Scientist: The target is a DUF2789 domain-containing protein from Alteromonadaceae, possibly a single domain of it: MLTENLEMKDLFLQLGLANDDESIETFISEHKGLEKSVKLEEAPFWTESQATFIRQSFFEDAEWTELIDQLDNRLR

The starting binder is an antibody Fv, with each chain numbered sequentially: VH: EVQLVQSGGDLVQPGGSLRLSCAVSGFTVSDYFMTWVRQAPGRGLEWVSLISISGSTYYADSVKGRFTISRDNSKNTLYLQMNSLRVEDTAVYYCARLTFDAKAWAYLDYWGQGTLVTVSS VL: DIQMTQSPSALSASVGDRVTITCQASQDISSYLNWYQQKPGKAPKLLIYDASKLQTGVPSRFSGGGSGTDFTFTISSLQPEDIATYYCHQGLTARMTFGQGTKVELK

A model of the two together, with the target as the first chain:
């Protein structure tokens, strides 16, 4: 039984960000410490298109939601 | 001058099929999430289906597997194909545009005039 | 799914009365709640979005408030043309849900 599994590198590619392991860790390191009161989609470091993608993914309960939640946790 | 003009409502027997149409003007149907909402006689509003900008489709459990939402971008028209109709599907069906705003999220700012579907033997 | 519960299901009021309708969500929906007015035989009309923002052309006697799970809708001075059924609606998820409606009648 074969199921397509999305990874963090796929999410970064979708966001238009460099998606190698080092680039992902650098992004997280650069933006770590996001305050608990700030929703991920409202973070100041997103472009408008990136924020829109995140909001629409949560609205649709899309296949990306689990990875976005993982990223959110790591940024806090 | 946004308009949503509906057609295709009818009286059908249980088990029958019907396709509803919602011709839009003043915007492009594929630039917005589009929605079907129904209202049984004397009852409240019930969400039925949604199609996203990317073309992903979502259905209420009560219609899943029997109804199909679609759009034809060349005709600027939204459709609801209803199969295996049941008496409980009797309702006025509305199409509506869903505006997705960065700060306000989702709301239904424009509605069609509604079309009655009656399922009765 | 997120359940929306409106109260009351119906009310009668006189012209000039203040009317308040409440809506409760089964989980936190932030401010993503909308209010619609529906007159008999007509399509619903958006009055308020994002809990408290008035749609263009909506009279200022209409207002909304709340966040999280508890929301209110108020008509500060009821007019005869406000006789309608009012619905709350959560816009947080694609599987959107409406309250059961509140019918407002003249006394």
């Amino acid at each position: 039984m074969l199921t397509e599994n999305l990874e963090m590198k796929d999410l970064f590619l979708q966001l238009g960000l460099a998606n190698d392991d080092e680039s992902i860790e650098t992004f997280i390191s650069e933006h770590k410490g996001l305050e608990k009161s700030v929703k991920l989609e409202e973070a100041p470091f997103w472009t408008e298109s990136q924020a829109t993608f995140i909001r629409q993914s949560f609205f649709e309960d899309a296949e990306w939601t689990e990875l976005i939640d993982q990223l959110d946790n790591r940024l806090r | 001058e946004v308009q949503l003009v509906q057609s295709g409502g009818d009286l059908v027997q249980p088990g029958g099929s019907l396709r509803l149409s919602c011709a839009v003007s003043g915007f492009t149907v594929s630039d917005y999430f589009m929605t079907w909402v129904r209202q049984a006689p004397g009852r409240g509003l019930e969400w039925v289906s949604l199609i996203s900008i990317s073309g992903s489709t979502y259905y209420a459990d009560s219609v899943k597997g029997r109804f199909t939402i679609s759009r034809d971008n060349s005709k600027n028209t939204l459709y609801l194909q209803m199969n295996s109709l049941r008496v409980e599907d009797t309702a006025v069906y509305y199409c509506a545009r869903l505006t997705f705003d960065a700060k306000a999220w989702a709301y239904l700012d424009y509605w069609g005039q509604g079309t009655l579907v009656t399922v009765s033997s | 799914d997120i359940q929306m519960t409106q109260s009351p299901s119906a009310l009668s009021a006189s012209v000039g009365d203040r009317v308040t309708i409440t809506c409760q969500a089964s989980q936190d929906i932030s401010s993503y709640l909308n209010w619609y007015q529906q007159k008999p035989g007509k399509a619903p009309k958006l009055l308020i979005y994002d809990a408290s923002k008035l749609q263009t052309g909506v009279p200022s006697r209409f207002s909304g408030g709340g966040s999280g799970t508890d929301f209110t809708f108020t008509i500060s001075s009821l007019q005869p043309e406000d006789i309608a059924t009012y619905y709350c609606h959560q816009g947080l998820t694609a599987r959107m849900t409406f309250g059961q409606g509140t019918k407002v009648e003249l006394k």

Where do they meet?

Colleague: On a mostly helical patch. Target Phe59 lies against heavy-chain Phe33, Leu98, Phe100, Trp105 and Ala106, and light-chain Ala94. Heavy-chain Tyr58 hydrogen-bonds to target Glu60, and light-chain Tyr32 to target Lys39. All structures and binding effects here are computed predictions, not laboratory measurements.

Scientist: What happens in the first trial, light-chain p.Ala94Ser?

Colleague: Predicted affinity is about the same, and the starting design stays. In CDR-L3, Ala94 rests against target Phe59, and their backbones share a hydrogen bond. The serine variant cannot be placed reliably, so the hydroxyl's role is unknown.

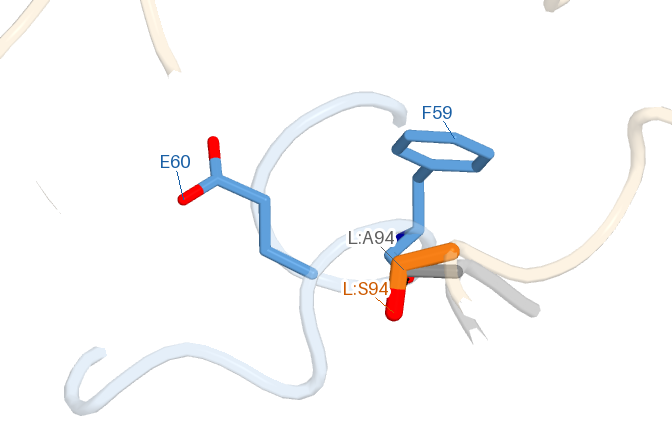
Light-chain p.Ala94Ser, with the old side chain in gray, the new in orange, and target Phe59 and Glu60 in blue. These views use one predicted model apiece and draw its polar contacts as dashes; the discussion ignores those that don't recur across predictions.

Scientist: And light-chain p.Gly91Val, in the same loop?

Colleague: The calculation strongly favors it, making this the best design so far. Glycine only grazes target Phe59, whereas Val91 hydrogen-bonds through its backbone to target Arg55. The pose shifts: heavy-chain Leu50 meets target Phe59, heavy-chain Ser52 bonds to target Glu60, and heavy-chain Ala104 reaches target Arg55, while heavy-chain Trp105 and Ala106 lose their original packing. Valine is less flexible than glycine and may steady the loop in this arrangement.

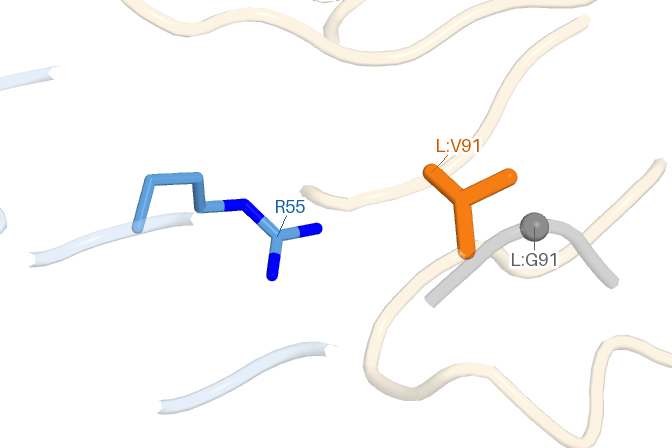
Light-chain p.Gly91Val with target Arg55.

Scientist: What about heavy-chain p.Phe100Ile + light-chain p.Ala94Met?

Colleague: Predicted affinity decreases sharply, so neither is kept. Phe100, in CDR-H3, spans target Arg55, Gln56 and Phe59, and Ala94 also adjoins that phenylalanine. The variant has no dependable pose. Losing the flat ring or crowding alanine's place could each be responsible.

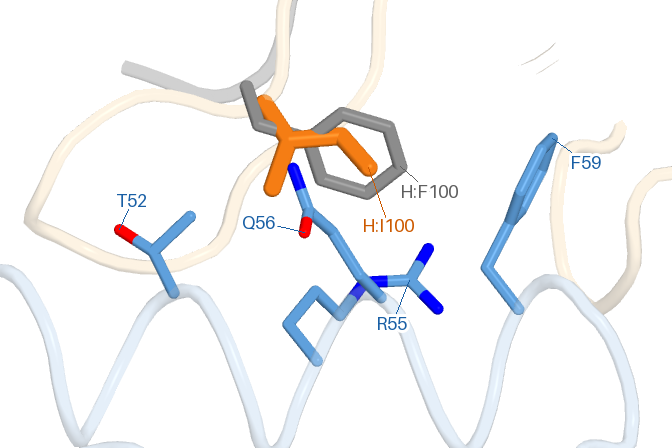
Heavy-chain p.Phe100Ile with target Thr52, Arg55, Gln56 and Phe59.

Scientist: How does heavy-chain p.Phe100Tyr + light-chain p.Asp50Gly fare?

Colleague: It is far less likely to bind, by the model, and is dropped. Tyrosine adds a hydroxyl to the ring, while glycine removes the CDR-L2 carboxylate that forms a salt bridge with target Lys39. The new geometry is uncertain, and neither mutation can be blamed alone.

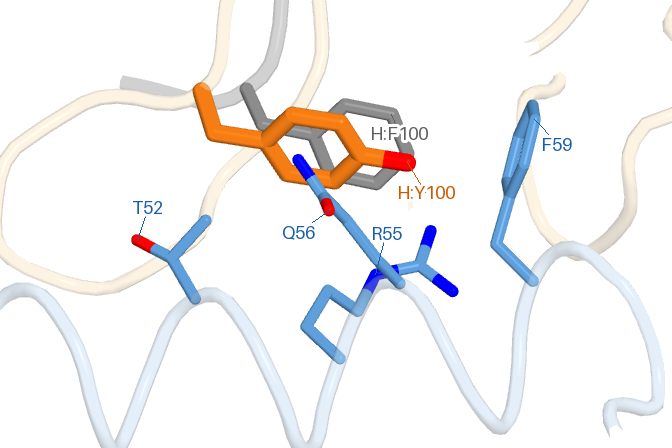
Heavy-chain p.Phe100Tyr with target Thr52, Arg55, Gln56 and Phe59.

Scientist: What does light-chain p.Tyr32Phe do?

Colleague: It is expected to hurt, so tyrosine stays. In the best design so far, this CDR-L1 residue lies against target Lys39 and Arg55 and hydrogen-bonds to target Glu41. Phenylalanine preserves the packing but loses the bond, and the pose shifts. That suggests the hydroxyl helps position the binder.

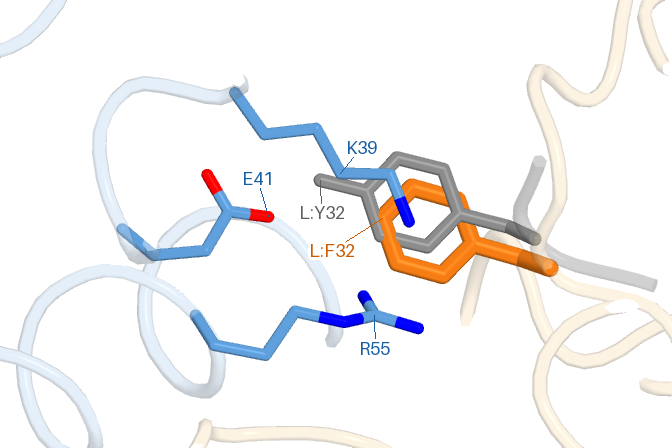
Light-chain p.Tyr32Phe with target Lys39, Glu41 and Arg55.

Scientist: And heavy-chain p.Phe33Leu + p.Ala102Ser?

Colleague: The pair is disfavored by the calculation and set aside. Phe33, in CDR-H1, covers target Gln56, Phe59 and Glu60, of which leucine reaches only Phe59. Heavy-chain Tyr58 also loses its hydrogen bond to target Glu60. Ser102 in CDR-H3 sits more snugly against target Glu48 than alanine does, apparently without compensating.

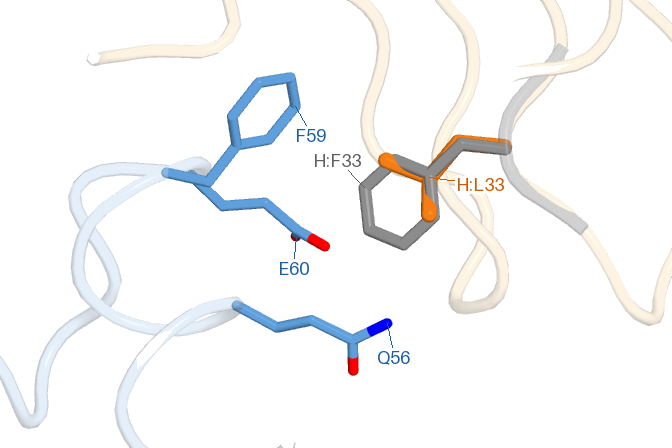
Heavy-chain p.Phe33Leu with target Gln56, Phe59 and Glu60.

Scientist: What comes of light-chain p.Asp50Asn?

Colleague: The calculation is essentially indifferent, and aspartate remains. The salt bridge to target Lys39 becomes a hydrogen bond, but the binder also sheds a negative charge close to target Glu42. Weaker attraction and relieved repulsion may cancel.

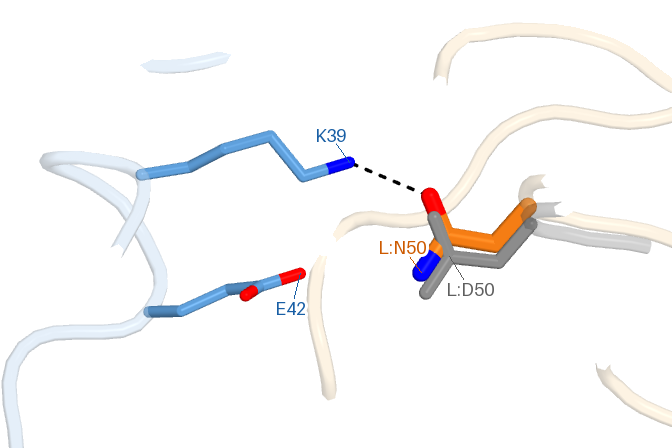
Light-chain p.Asp50Asn with target Lys39 and Glu42.

Scientist: How about heavy-chain p.Ala104Leu + light-chain p.Val91Asp?

Colleague: Predicted affinity decreases, and both are discarded. Ala104, in CDR-H3, touches target Ala51 and Arg55; leucine adds target Glu41 and Glu42, plus a backbone hydrogen bond to that arginine. Asp91 keeps its own backbone bond and adds a salt bridge to target Arg55. These gains don't explain the result, though stripping water from aspartate or fitting leucine among charged groups might be costly.

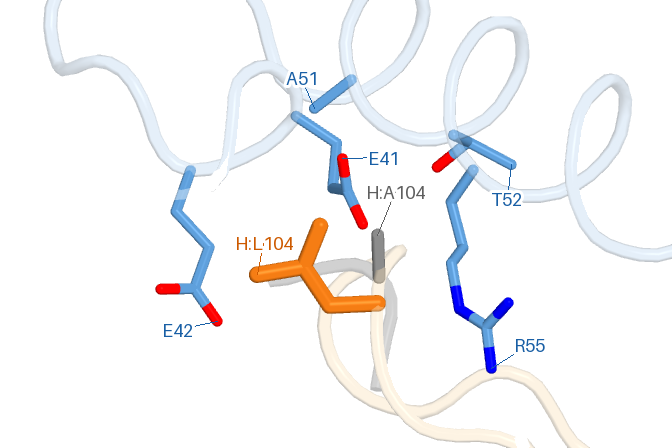
Heavy-chain p.Ala104Leu with target Glu41, Glu42, Ala51, Thr52 and Arg55.

Scientist: And light-chain p.Tyr32Trp?

Colleague: By the model, it is less likely to bind, so it is not kept. Tryptophan presses against target Lys39, Glu41 and Arg55, but lacks tyrosine's hydrogen bond to the glutamate. Phenylalanine lacks it too, so that bond probably matters more than ring size.

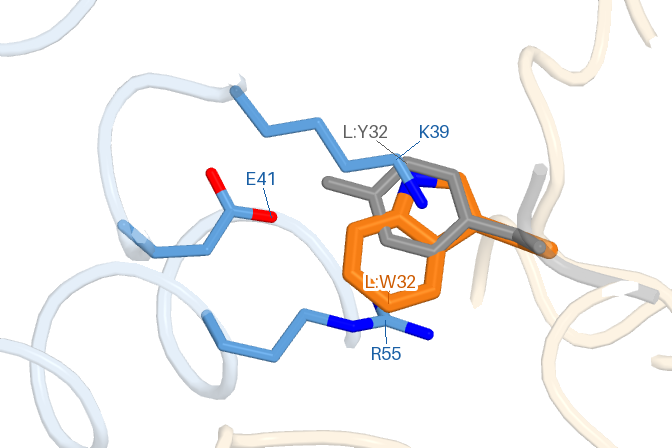
Light-chain p.Tyr32Trp with target Lys39, Glu41 and Arg55.

Scientist: What happens with light-chain p.Ser30Gly + p.Leu92Tyr?

Colleague: Together they are expected to hurt, and neither carries forward. Ser30 in CDR-L1 brushes target Lys39, while glycine makes no lasting contact. Position 92 in CDR-L3 keeps its backbone hydrogen bond to target Arg55. Such small contact changes leave the cause unclear.

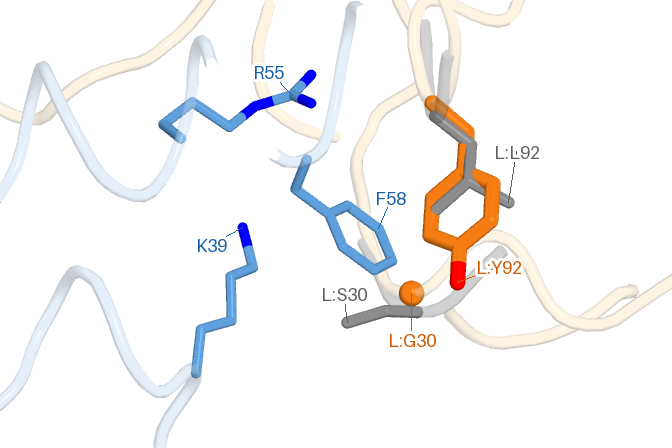
Light-chain p.Ser30Gly + p.Leu92Tyr with target Lys39, Arg55 and Phe58.

Scientist: What about heavy-chain p.Tyr58Arg + light-chain p.Asp50Phe?

Colleague: The calculation strongly disfavors them, and both are dropped. Tyr58 in CDR-H2 lies against target Glu60 and hydrogen-bonds to it; arginine bonds only to its backbone, forming no salt bridge. Phe50 gives up the salt bridge with target Lys39 and merely skims target Glu42. Hydrogen bonds from heavy-chain Trp105 to target Glu42 and light-chain Ser31 to target Lys39 also vanish, as does light-chain Met96's contact with target Phe59. Both polar parts of the site seem disturbed.

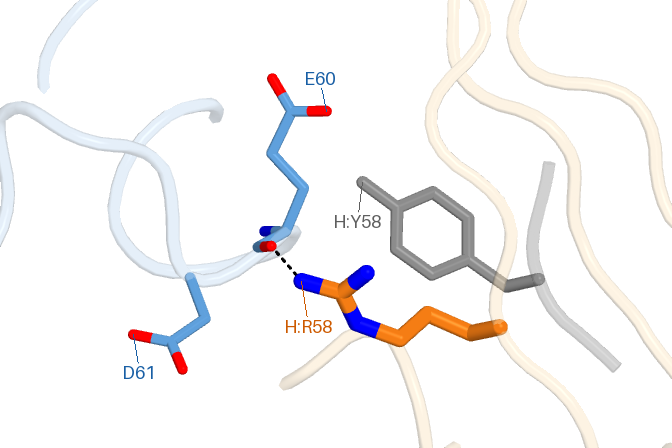
Heavy-chain p.Tyr58Arg with target Glu60 and Asp61.

Scientist: And heavy-chain p.Lys103Gly + p.Ala104Val?

Colleague: Predicted affinity increases, and this becomes the best design so far. Lys103 has no stable partner, whereas glycine lightly touches target Glu48, Ala51, Thr52 and Arg55. Val104 retains alanine's contacts, adding target Glu41 and a backbone hydrogen bond to target Arg55. Heavy-chain Trp105 settles against target Glu42, although light-chain Met96 leaves target Phe59. The two mutations may jointly let CDR-H3 lie closer to the helical surface.

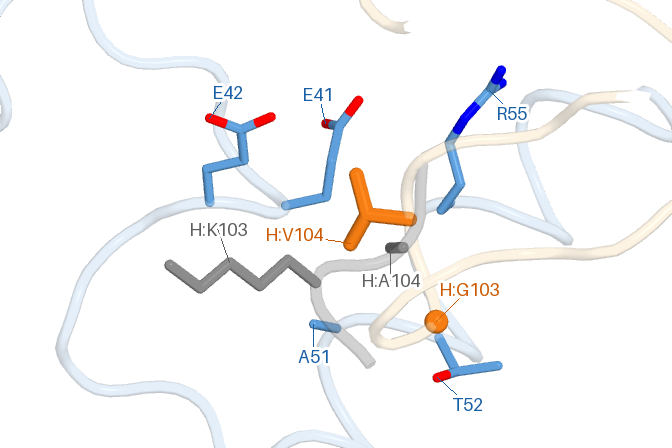
Heavy-chain p.Lys103Gly + p.Ala104Val with target Glu41, Glu42, Ala51, Thr52 and Arg55.

Scientist: How does heavy-chain p.Gly103Val + light-chain p.Ala94Val fare?

Colleague: Binding becomes less likely, by the model, so neither is adopted. The pose is different: Val103 meets target Gln50, and position 94 abandons target Phe59 for a backbone hydrogen bond to target Asp61 and contact with target Trp64. Perhaps the earlier pose has no room for a branched side chain at one or both positions.

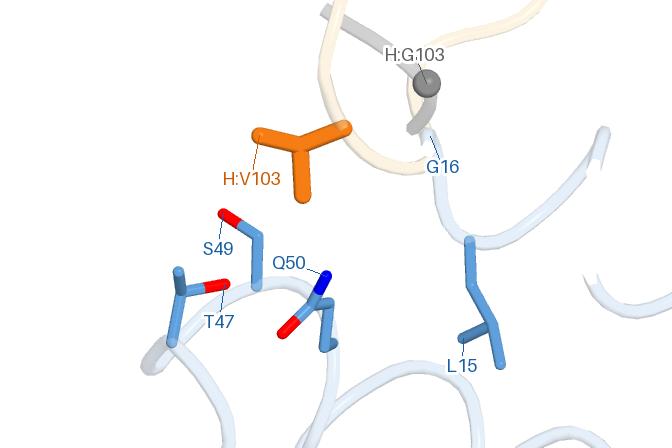
Heavy-chain p.Gly103Val, with the old binder laid onto the new pose, and target Leu15, Gly16, Thr47, Ser49 and Gln50.

Scientist: What comes of heavy-chain p.Ala106Pro + light-chain p.Leu92Lys?

Colleague: This is expected to help, and both join the best design so far. Ala106 in CDR-H3 scarcely reaches target Arg55, while proline fits against both target Arg55 and Phe59. Lys92 preserves the backbone bond to that arginine, and light-chain Met96 regains target Phe59. Proline may fill space and stiffen the loop, but its share cannot be separated from lysine's.

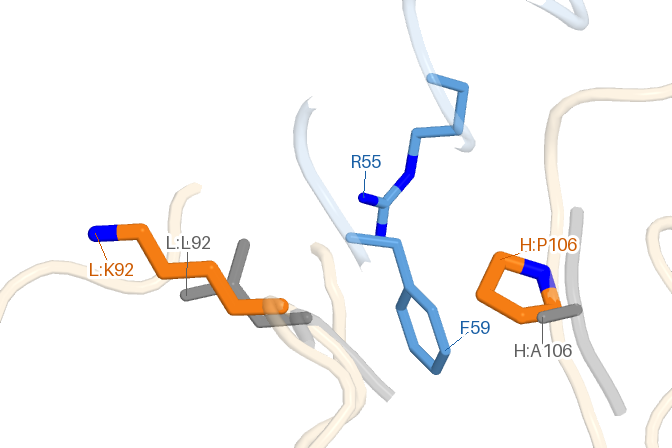
Heavy-chain p.Ala106Pro + light-chain p.Leu92Lys with target Arg55 and Phe59.

Scientist: And heavy-chain p.Val29Ile + p.Leu108Phe?

Colleague: They are disfavored by the calculation and left out. Neither position, in CDR-H1 and CDR-H3 respectively, holds a target contact before or after. Light-chain Lys92 gains contact with target Phe58, while heavy-chain Trp105 loses its packing against target Glu42. The effect is presumably indirect, through loop shape.

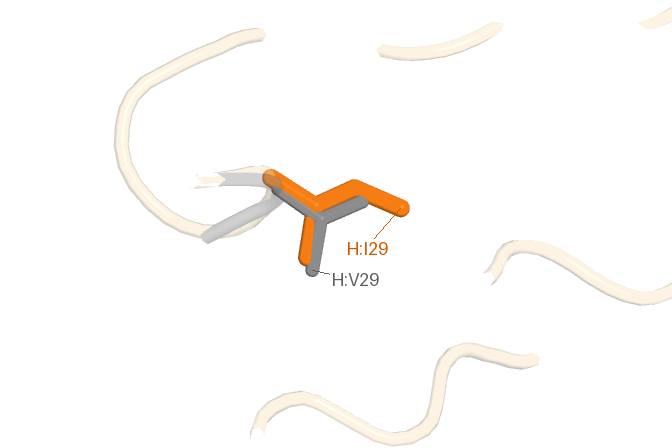
Heavy-chain p.Val29Ile, with no target residue near enough to be drawn.

Scientist: Which design is best overall?

Colleague: The one carrying heavy-chain p.Lys103Gly + p.Ala104Val + p.Ala106Pro and light-chain p.Gly91Val + p.Leu92Lys. The calculation favors it greatly over the start, with moderate confidence in its interface. Its sequence is: VH: EVQLVQSGGDLVQPGGSLRLSCAVSGFTVSDYFMTWVRQAPGRGLEWVSLISISGSTYYADSVKGRFTISRDNSKNTLYLQMNSLRVEDTAVYYCARLTFDAGVWPYLDYWGQGTLVTVSS VL: DIQMTQSPSALSASVGDRVTITCQASQDISSYLNWYQQKPGKAPKLLIYDASKLQTGVPSRFSGGGSGTDFTFTISSLQPEDIATYYCHQVKTARMTFGQGTKVELK

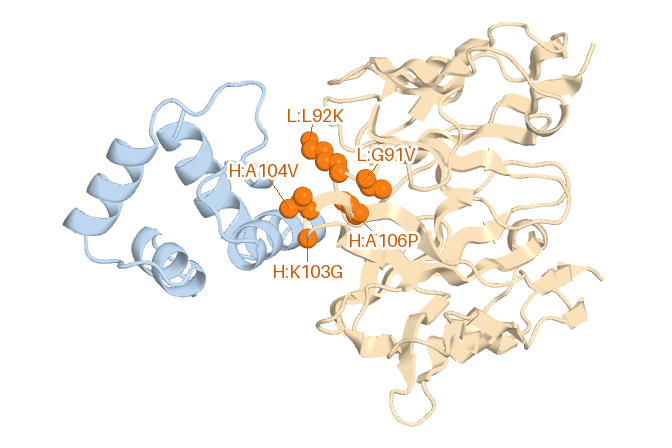
The whole final complex, with the target in pale blue, the binder in pale orange, and side chains that differ from the start as orange spheres.

Scientist: So what does this target want from a binder?

Colleague: The predictions favor enclosing target Phe59 and Arg55. The heavy chain supplies aromatic Phe33 and Phe100 and nonpolar Leu50, Leu98, Val104 and Pro106, with tiny Gly103 alongside. The light chain adds small Ala94, nonpolar Met96, and backbone hydrogen bonds from Val91 and Lys92. Only Val91's predicted benefit is isolated.

Around that core, they favor well-placed polar groups: heavy-chain Ser52 and Tyr58 for target Glu60, heavy-chain Trp105 for target Glu42, light-chain Tyr32 for target Glu41, and aspartate or asparagine at light-chain 50 for target Lys39.

They argue against swapping light-chain Tyr32 for phenylalanine or tryptophan. More tentatively, since these mutations come in pairs, they discourage replacing heavy-chain Phe33, Tyr58 or Phe100, adding bulk at heavy-chain 103 or light-chain 94, putting aspartate at light-chain 91, or removing the polar group at light-chain 50. Extra contacts alone, even a salt bridge, do not ensure higher predicted affinity.